# Substitutions in an antibody Fv against a YcgL domain protein

The target was the YcgL domain-containing protein GPB2148_3722 from Pseudomonadota.

Target sequence: MKHLVEIFRSSRKEEMYLYVEKANGLKDVPEILMKQFGEPESVMTLVLEPTRKLARVSTAEVLEGLERNGFFLQMPPTAAELLRREGSRE

Starting Fv, numbered sequentially along each chain: VH: QITLKESGPTLVKPTQTLTLTCTFSGFSLSTSGVIASWIRQPPGKALEWLASITSDDRKYNNPSLKSRLTVTKDTSKNQVVLTMTNMDPVDTATYYCARSLHNVVGVTGLQIWGQGTLVTVSS VL: DIQMTQSPSSLSTSVGDRVTITCRASQDIKSALAWYQQKPGKAPKLLIYAADDLESGVASRFSGSGSGTDFTFTISSLQPEDVATYFCQQSYRYPWTFGQGTKLEIK

Backbone model:
Amino acid sequence: MKHLVEIFRSSRKEEMYLYVEKANGLKDVPEILMKQFGEPESVMTLVLEPTRKLARVSTAEVLEGLERNGFFLQMPPTAAELLRREGSRE
Amino acid sequence: QITLKESGPTLVKPTQTLTLTCTFSGFSLSTSGVIASWIRQPPGKALEWLASITSDDRKYNNPSLKSRLTVTKDTSKNQVVLTMTNMDPVDTATYYCARSLHNVVGVTGLQIWGQGTLVTVSS
Amino acid sequence: DIQMTQSPSSLSTSVGDRVTITCRASQDIKSALAWYQQKPGKAPKLLIYAADDLESGVASRFSGSGSGTDFTFTISSLQPEDVATYFCQQSYRYPWTFGQGTKLEIK
Repeated sequence: MKHLVEIFRSSRKEEMYLYVEKANGLKDVPEILMKQFGEPESVMTLVLEPTRKLARVSTAEVLEGLERNGFFLQMPPTAAELLRREGSRE
Repeated sequence: QITLKESGPTLVKPTQTLTLTCTFSGFSLSTSGVIASWIRQPPGKALEWLASITSDDRKYNNPSLKSRLTVTKDTSKNQVVLTMTNMDPVDTATYYCARSLHNVVGVTGLQIWGQGTLVTVSS
Repeated sequence: DIQMTQSPSSLSTSVGDRVTITCRASQDIKSALAWYQQKPGKAPKLLIYAADDLESGVASRFSGSGSGTDFTFTISSLQPEDVATYFCQQSYRYPWTFGQGTKLEIK
């Protein structure tokens, strides 16, 4: 099943994202979460289907969150994830 | 329309320090997820990544150039600056600045490039 | 460091032909791979990122596939304006590294 998803970036935390059905928007996102997320900045609209790749989270988890809650929250990278971006130094 | 432009000297003597400035137009360097990068290409050779600086001021330098590289940005001027010390004739290359974004699909690749500036290192 | 090896180093083929270029990473880079086109005297132009995502404004005859260490770039039907050198580049881990390039010519 294909979903038209809008993705917002957090103004308070780098690489923290909020996914919603575009037609639904942010209306199902709890107010306390939006306060912690800060002012949302729309970064893209994406057709999301089970075969679509995402860099840090599984598409299945995102689709499940959209179905169950009307949104999916992607947390900032962990320290381990950031270290994996670092290469060997010589 | 988003454009990047490299500026700085085109001729440098061995041992001197090169300073190049990349000016962004039509796009703010303070935008979340922006990665500004410096890449060089010696005549007829492969591209070599030099350095990147992120929107949250994380800096990455190519370790093959050791501590010769410094990358900084000035968001009020919408500029990114590369400083490269102890220039040598082997550093003769076209120097590019380029911009990528980091988002939910990863790094978007270097979407926007400057036209490049040829820097010749010769005595 | 992650080394990127392209194959072939050069290719000569006819307008309308399907073109395939491969890129192999020395380590698993997931899907963090981009493809660029470069014409003489010009800056590279991004065609594909995230292994298979077509950059906005890029013709649909260009495509990419692969994950892990083995990646493929395809031109479904070669056009005269596609004469250029093509590069792959990984962005999984710093330092970001480029393939050595594949020069594409028309017979």

All structures and rankings here came from computed predictions of the interface, and none from measurement.

## VH Y60H + VL R93L

VH Y60, in CDR-H2, lay against target E86, while VL R93, in CDR-L3, hydrogen-bonded to the backbone of target R84 and touched G87. The variant ranked lower than the starting sequence. It could not be placed reliably on the target, leaving the contribution of each substitution unclear.

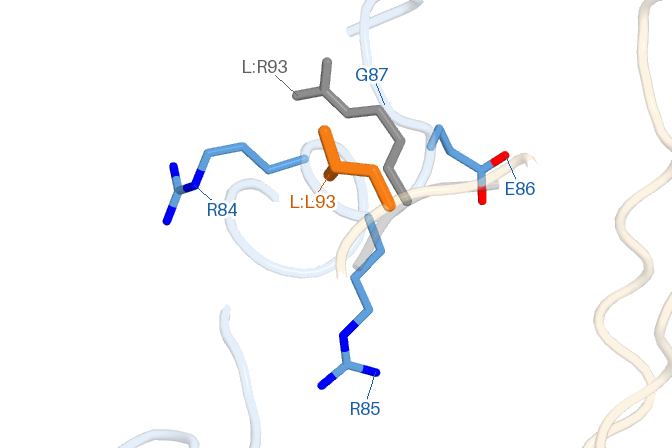
VL R93L beside target R84 to G87, with the old side chain gray, the new one orange and target residues blue. These views use one predicted model apiece and draw its polar contacts as dashes; only those that persist from model to model count as bonds in the text.

## VH R58L + VL R93T

VH R58, in CDR-H2, formed a salt bridge with target E15 but also approached the like-charged R85. Replacing it along with VL R93, the partner of target R84, gave a variant that scored far below the parent sequence. No dependable binding mode emerged, though the loss of both arginines' polar contacts was a plausible cause.

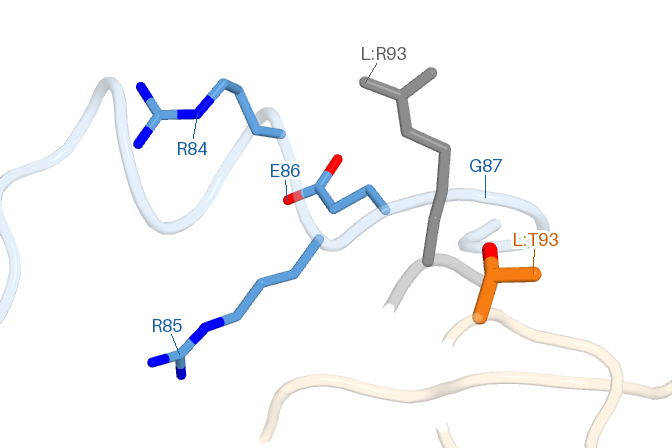
VL R93T with target R84, R85, E86 and G87.

## VH R58L + Y60N

These CDR-H2 substitutions removed the charge paired with target E15 and the ring resting on target E86. The variant ranked far lower. Its geometry was uncertain, but a second large drop involving VH R58L suggested that the arginine mattered near these acidic residues.

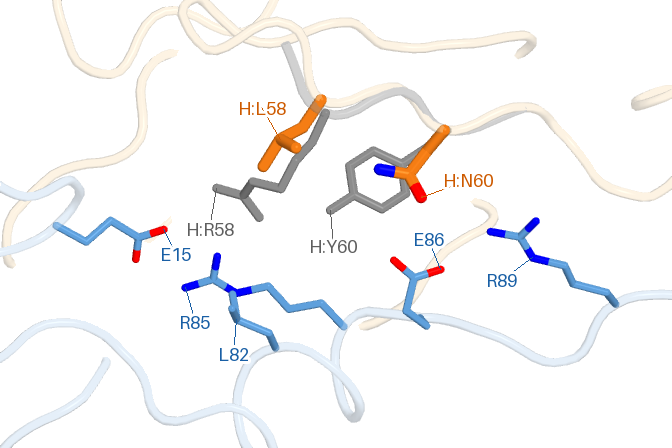
VH R58L + Y60N overlaid on the parent pose, near target E15, R85 and E86.

## VH G33W + VH N103I + VL Y94H

VH G33, in CDR-H1, grazed target R9 and E14, and VH N103, in CDR-H3, grazed R9, Y17 and M44. VL Y94 shared a main-chain hydrogen bond with target R85. This combination scored far below the parent sequence and gave no trustworthy complex. Tryptophan in place of glycine may have crowded CDR-H1, although its effect was not isolated.

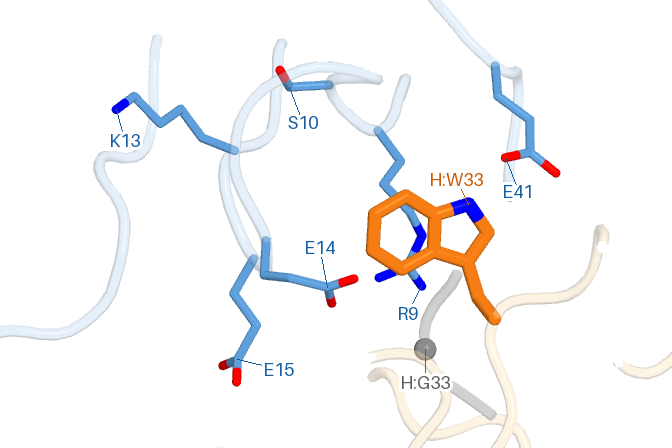
VH G33W superimposed on the parent pose, with target R9, S10 and E14.

## VH S32Y + N103F

VH S32, in CDR-H1, rested against target R9 and made a backbone hydrogen bond with it, whereas VH N103 had only marginal contacts. With aromatic residues at both positions, the variant ranked far lower. No reliable structure resulted, so steric crowding remained a conjecture.

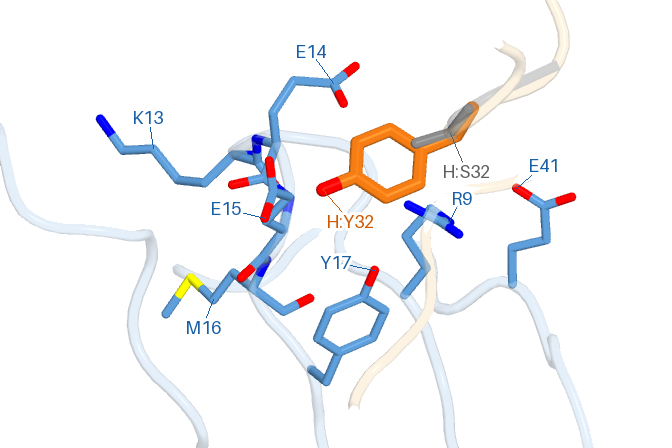
VH S32Y overlaid on the parent pose, near target R9, E14 and Y17.

## VH V104A + VL D53L + VL R93Q

VH V104 sat against target I7, Y17 and Y19 and shared a main-chain hydrogen bond with A55. VL D53, in CDR-L2, formed a salt bridge with target R52, and VL R93 bonded to the target R84 backbone. The variant scored about level with the parent sequence and was not carried forward.

VH A104 kept the hydrophobic contacts without the main-chain bond, and VL Q93 reproduced the arginine's contacts. VL L53 could not pair with target R52, but VL D52 took over, and VH V105 settled against target M44. Such gains may have offset the losses, which included the bond from VH H102 to target E15.

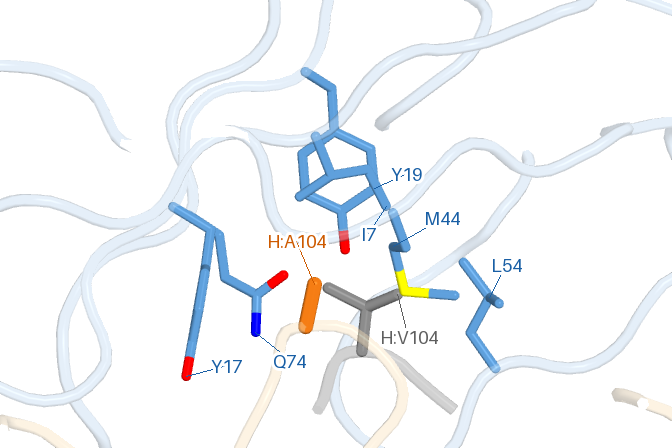
VH V104A among target I7, Y17, Y19 and M44.

## VH Y60N + H102N

VH Y60 contacted target E86, while VH H102, in CDR-H3, hydrogen-bonded to target E15 and made backbone bonds with R9 and Y17. The double asparagine variant ranked far higher and became the parent sequence.

VH N102 retained the bonds to target E15 and Y17, and VH N60 only brushed E86. VH R58 moved its salt bridge from target E15 to E86, escaping the nearby positive charge of R85. That rearrangement may have explained the gain, and would fit the poor showing of Y60N when VH R58 was also replaced.

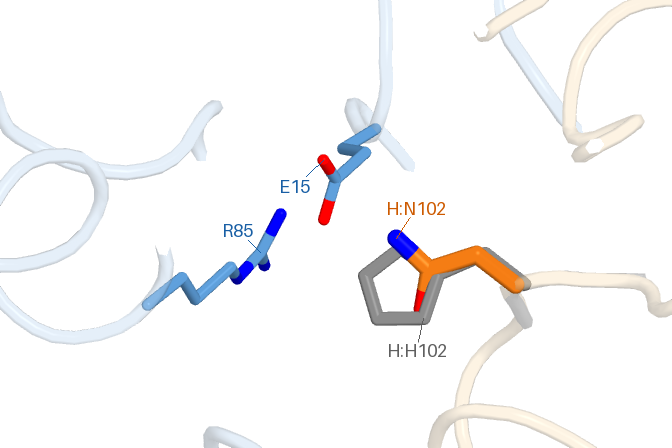
VH H102N with target E15 and R85.

## VH R58K + N60I

VH R58 now paired with target E86, which VH N60 scarcely reached. Lysine and isoleucine at these positions scored far below the parent sequence, with no credible placement. Conserving the charge was therefore insufficient in this combination: either arginine's broader hydrogen-bonding group mattered, or isoleucine suited the polar surroundings poorly.

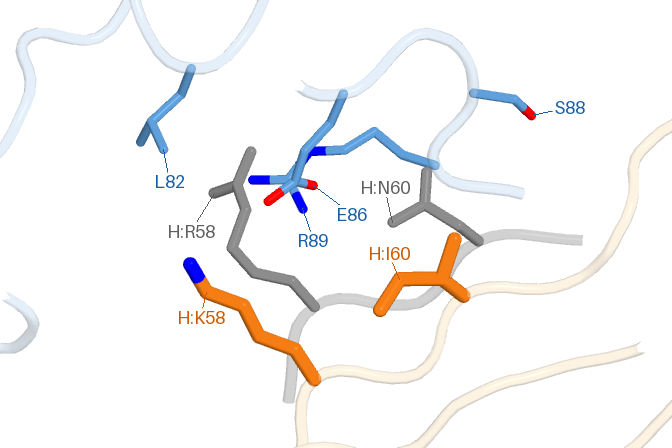
VH R58K + N60I near target L82, E86 and R89.

## VH D56R + N60Y

VH D56, in CDR-H2, lay against target E14 despite their shared negative charge. Its charge was reversed, and tyrosine returned at VH 60 beside target E86. The result ranked far lower. No dependable contacts were available to explain why, but removing an apparent repulsion had not guaranteed a gain.

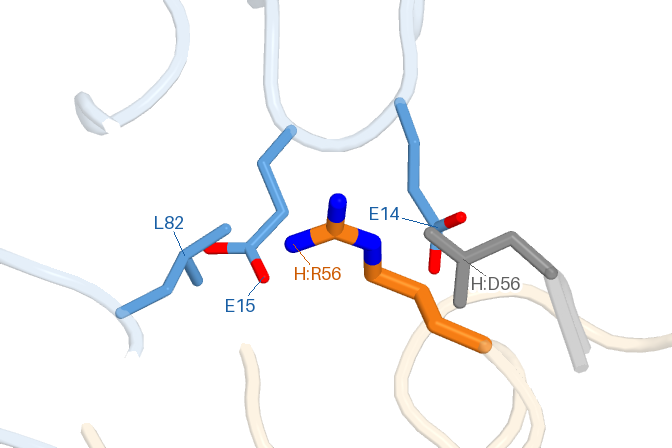
VH D56R with target E14, E15 and L82.

## VH S32M + V105Y

VH S32 engaged target R9, and VH V105, in CDR-H3, skimmed the target loop at R52, K53 and A55. Enlarging both produced a variant that scored far below the parent sequence. Its binding mode was unresolved, and either side chain might have exceeded the available room.

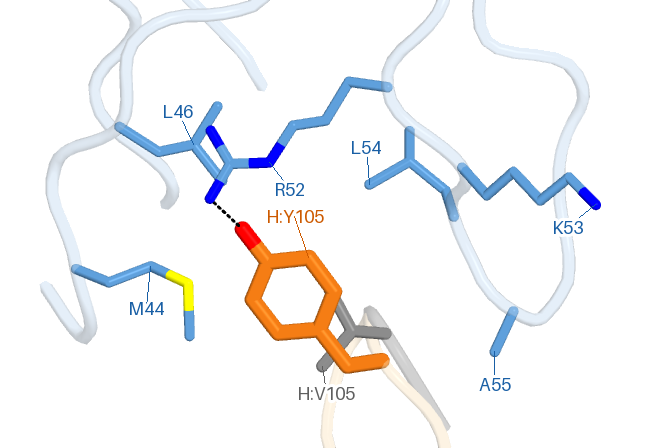
VH V105Y beside target M44 and the loop from R52 to A55.

## VH S32N + VH V105L + VL D53E

The same VH positions, facing target R9 and the R52 loop, received more conservative substitutions. VL D53, by now only just reaching target R52, was lengthened by a methylene group. This variant ranked higher, and all three substitutions were carried forward.

VH N32 added a hydrogen bond to the target S10 backbone, and VL E53 formed a salt bridge with target R52, probably helped by its longer reach. VH L105 remained loosely engaged. Elsewhere, VH S55 bonded to target E14 and VH N103 and V104 met target M44, while VL D52 lost its bridge to target K53. No single substitution could be credited.

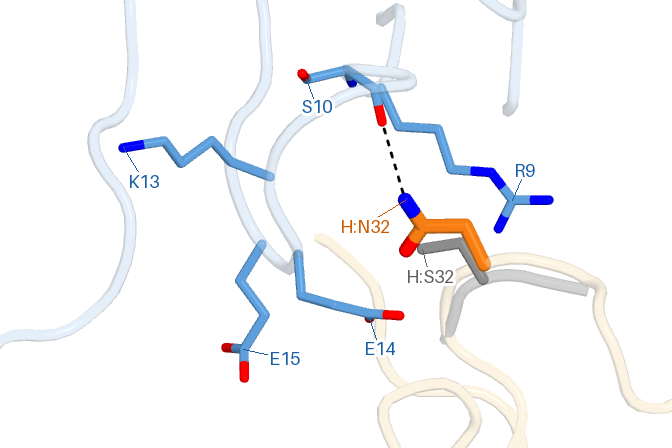
VH S32N with target R9, S10 and E14.

## VH T31F + VL Y92T

VH T31 made only glancing contact with target R9, as did VL Y92 with target R85. The variant scored below the parent sequence. VH F31 merely brushed target E41, and VL T92 stayed marginal, but neighboring VL R93 lost its bond to the target R84 backbone. The tyrosine may thus have helped to position CDR-L3.

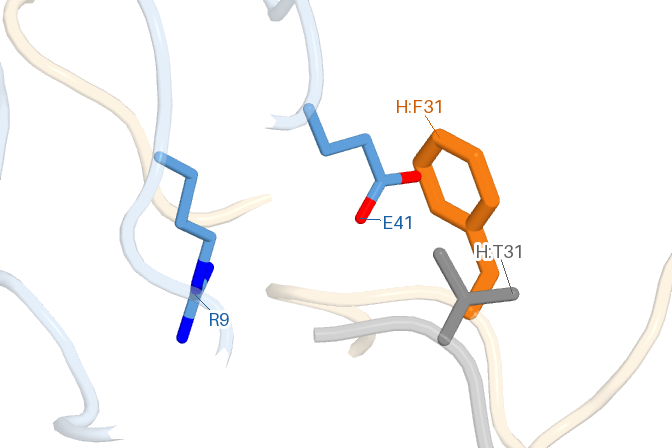
VH T31F near target R9 and E41.

## VH N102H + N103I + G106E

Within CDR-H3, VH N102 bonded to target E15 and Y17, VH N103 leaned on target M44, and VH G106 grazed target A55. The triple substitution ranked far lower and yielded no reliable complex. A branched residue at 103, or a charged one replacing the flexible glycine, could have distorted the loop.

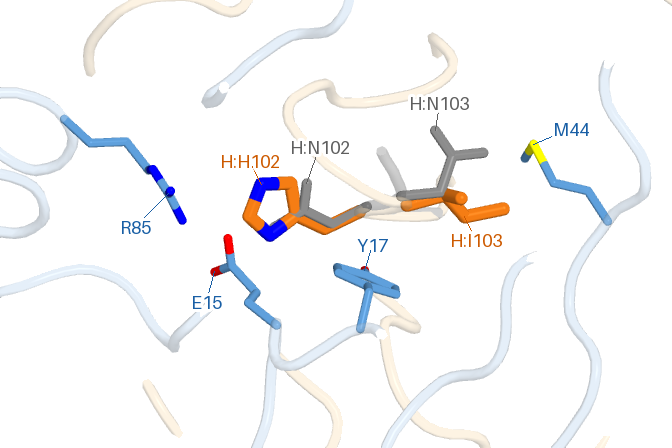
VH N102H + N103I superimposed on the parent pose, with target E15, Y17 and M44.

## VH N32S + N103S

VH N32 contacted target R9 and the S10 backbone, and VH N103 lay against target M44. With serine at both positions, the variant scored above the parent sequence and replaced it.

VH S32 exchanged the bond to target S10 for one to E14. VH S103 made little contact itself, but VH L105 now rested on target M44 and VH N102 on target E15. A smaller residue at 103 may have let CDR-H3 settle more closely, consistent with the low ranks of variants carrying isoleucine or phenylalanine there.

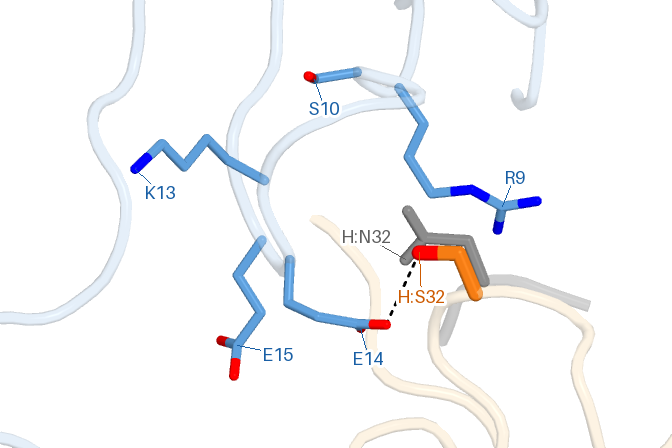
VH N32S beside target R9, S10 and E14.

## VH S32G + VL Y94T

VH S32 interacted with target R9 and E14, while VL Y94 bonded to the target R85 main chain and lay against E86. Trimming both gave a far lower rank. The complex could not be modelled with confidence, although losing the serine hydroxyl or the tyrosine ring offered a reasonable explanation.

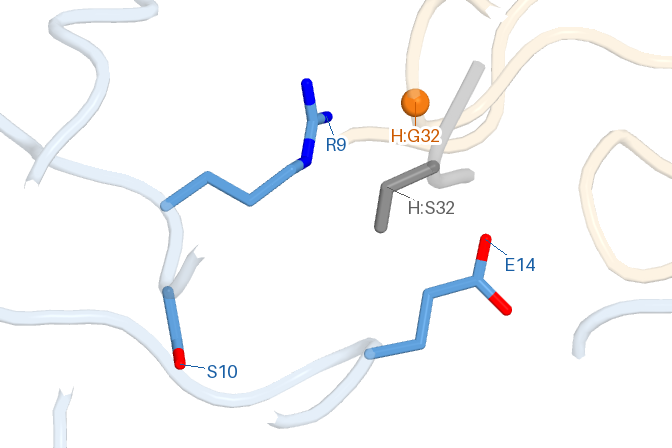
VH S32G with target R9, S10 and E14.

## VH N102Q + VL E53D + VL Y94H

VH N102 touched target E15, VL E53 paired with target R52, and VL Y94 engaged target R85 and E86. The variant scored far below the parent sequence, without a dependable structure. Every variant that replaced VL Y94 had fallen sharply, which suggested a role for the tyrosine, though it was never changed alone.

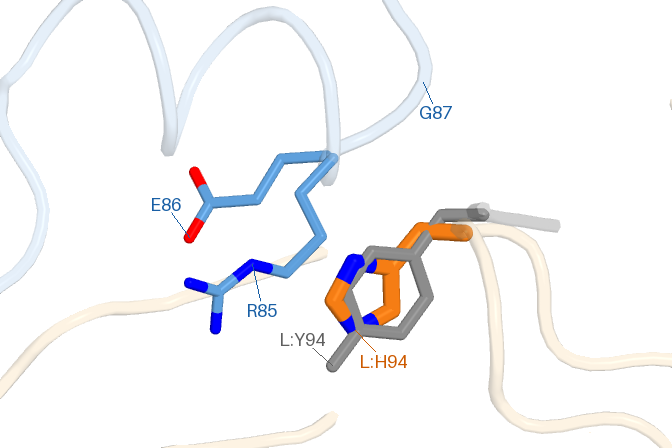
VL Y94H near target R85, E86 and G87.

## VH S32N + N102H

VH S32, in contact with target R9 and E14, returned to asparagine, and VH N102, against target E15, returned to histidine. This variant ranked higher and was retained.

VH N32 kept the hold on target R9, lay against E14 and bonded to the backbones of S10 and S11. VH H102 contacted target E15 and made a backbone bond with Y17, while VL R93 lost contact with target G87. The added hydrogen bonds probably contributed. Each substitution reversed part of an earlier gain, suggesting that those gains owed more to VH Y60N and N103S, or that preferences depended on the surrounding sequence.

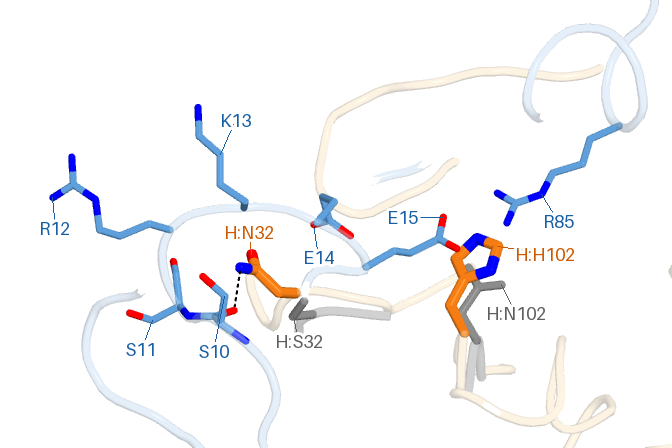
VH S32N + N102H with target S10, S11, E14 and E15.

## VH S32N + VH Y60N + VH N103S + VH V105L + VL D53E

The last variant was the best overall, and with these net substitutions it ranked far higher than the starting Fv.

Final sequence: VH: QITLKESGPTLVKPTQTLTLTCTFSGFSLSTNGVIASWIRQPPGKALEWLASITSDDRKNNNPSLKSRLTVTKDTSKNQVVLTMTNMDPVDTATYYCARSLHSVLGVTGLQIWGQGTLVTVSS VL: DIQMTQSPSSLSTSVGDRVTITCRASQDIKSALAWYQQKPGKAPKLLIYAADELESGVASRFSGSGSGTDFTFTISSLQPEDVATYFCQQSYRYPWTFGQGTKLEIK

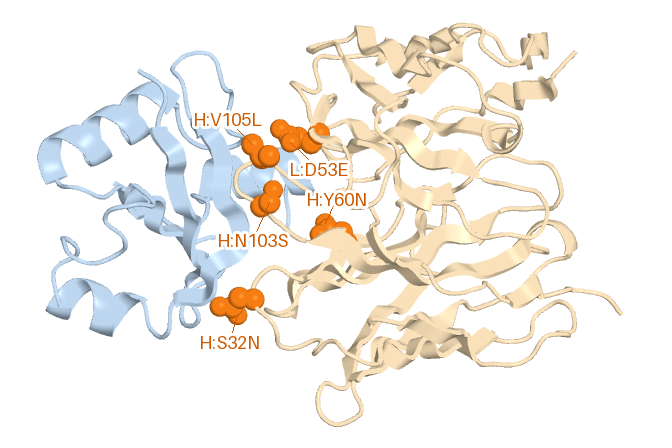
The whole final complex, with the target pale blue, the binder pale orange and side chains that differ from the start as orange spheres.

The predictions favored a hydrophobic center in CDR-H3, with VH V104 on target I7, Y17 and Y19, VH L105 on target M44, and a small serine at VH 103. Alanine at VH 104 was tolerated in one combination. Along target R9 to E15, polar residues were preferred: asparagine or serine at VH 32, and histidine or asparagine at VH 102.

Around this center, the models favored complementary charges, with VH R58 facing target E86 beside a compact VH N60, and VL E53 reaching target R52. Target R84 to E86 was best served by tyrosines at VL 92 and 94, with a long hydrogen-bond donor, arginine or glutamine, between them.

Changes to avoid, judged only from combined substitutions, included bulky residues at VH 31 to 33 or 103, glycine at VH 32, and replacement of VH R58 or VL Y94.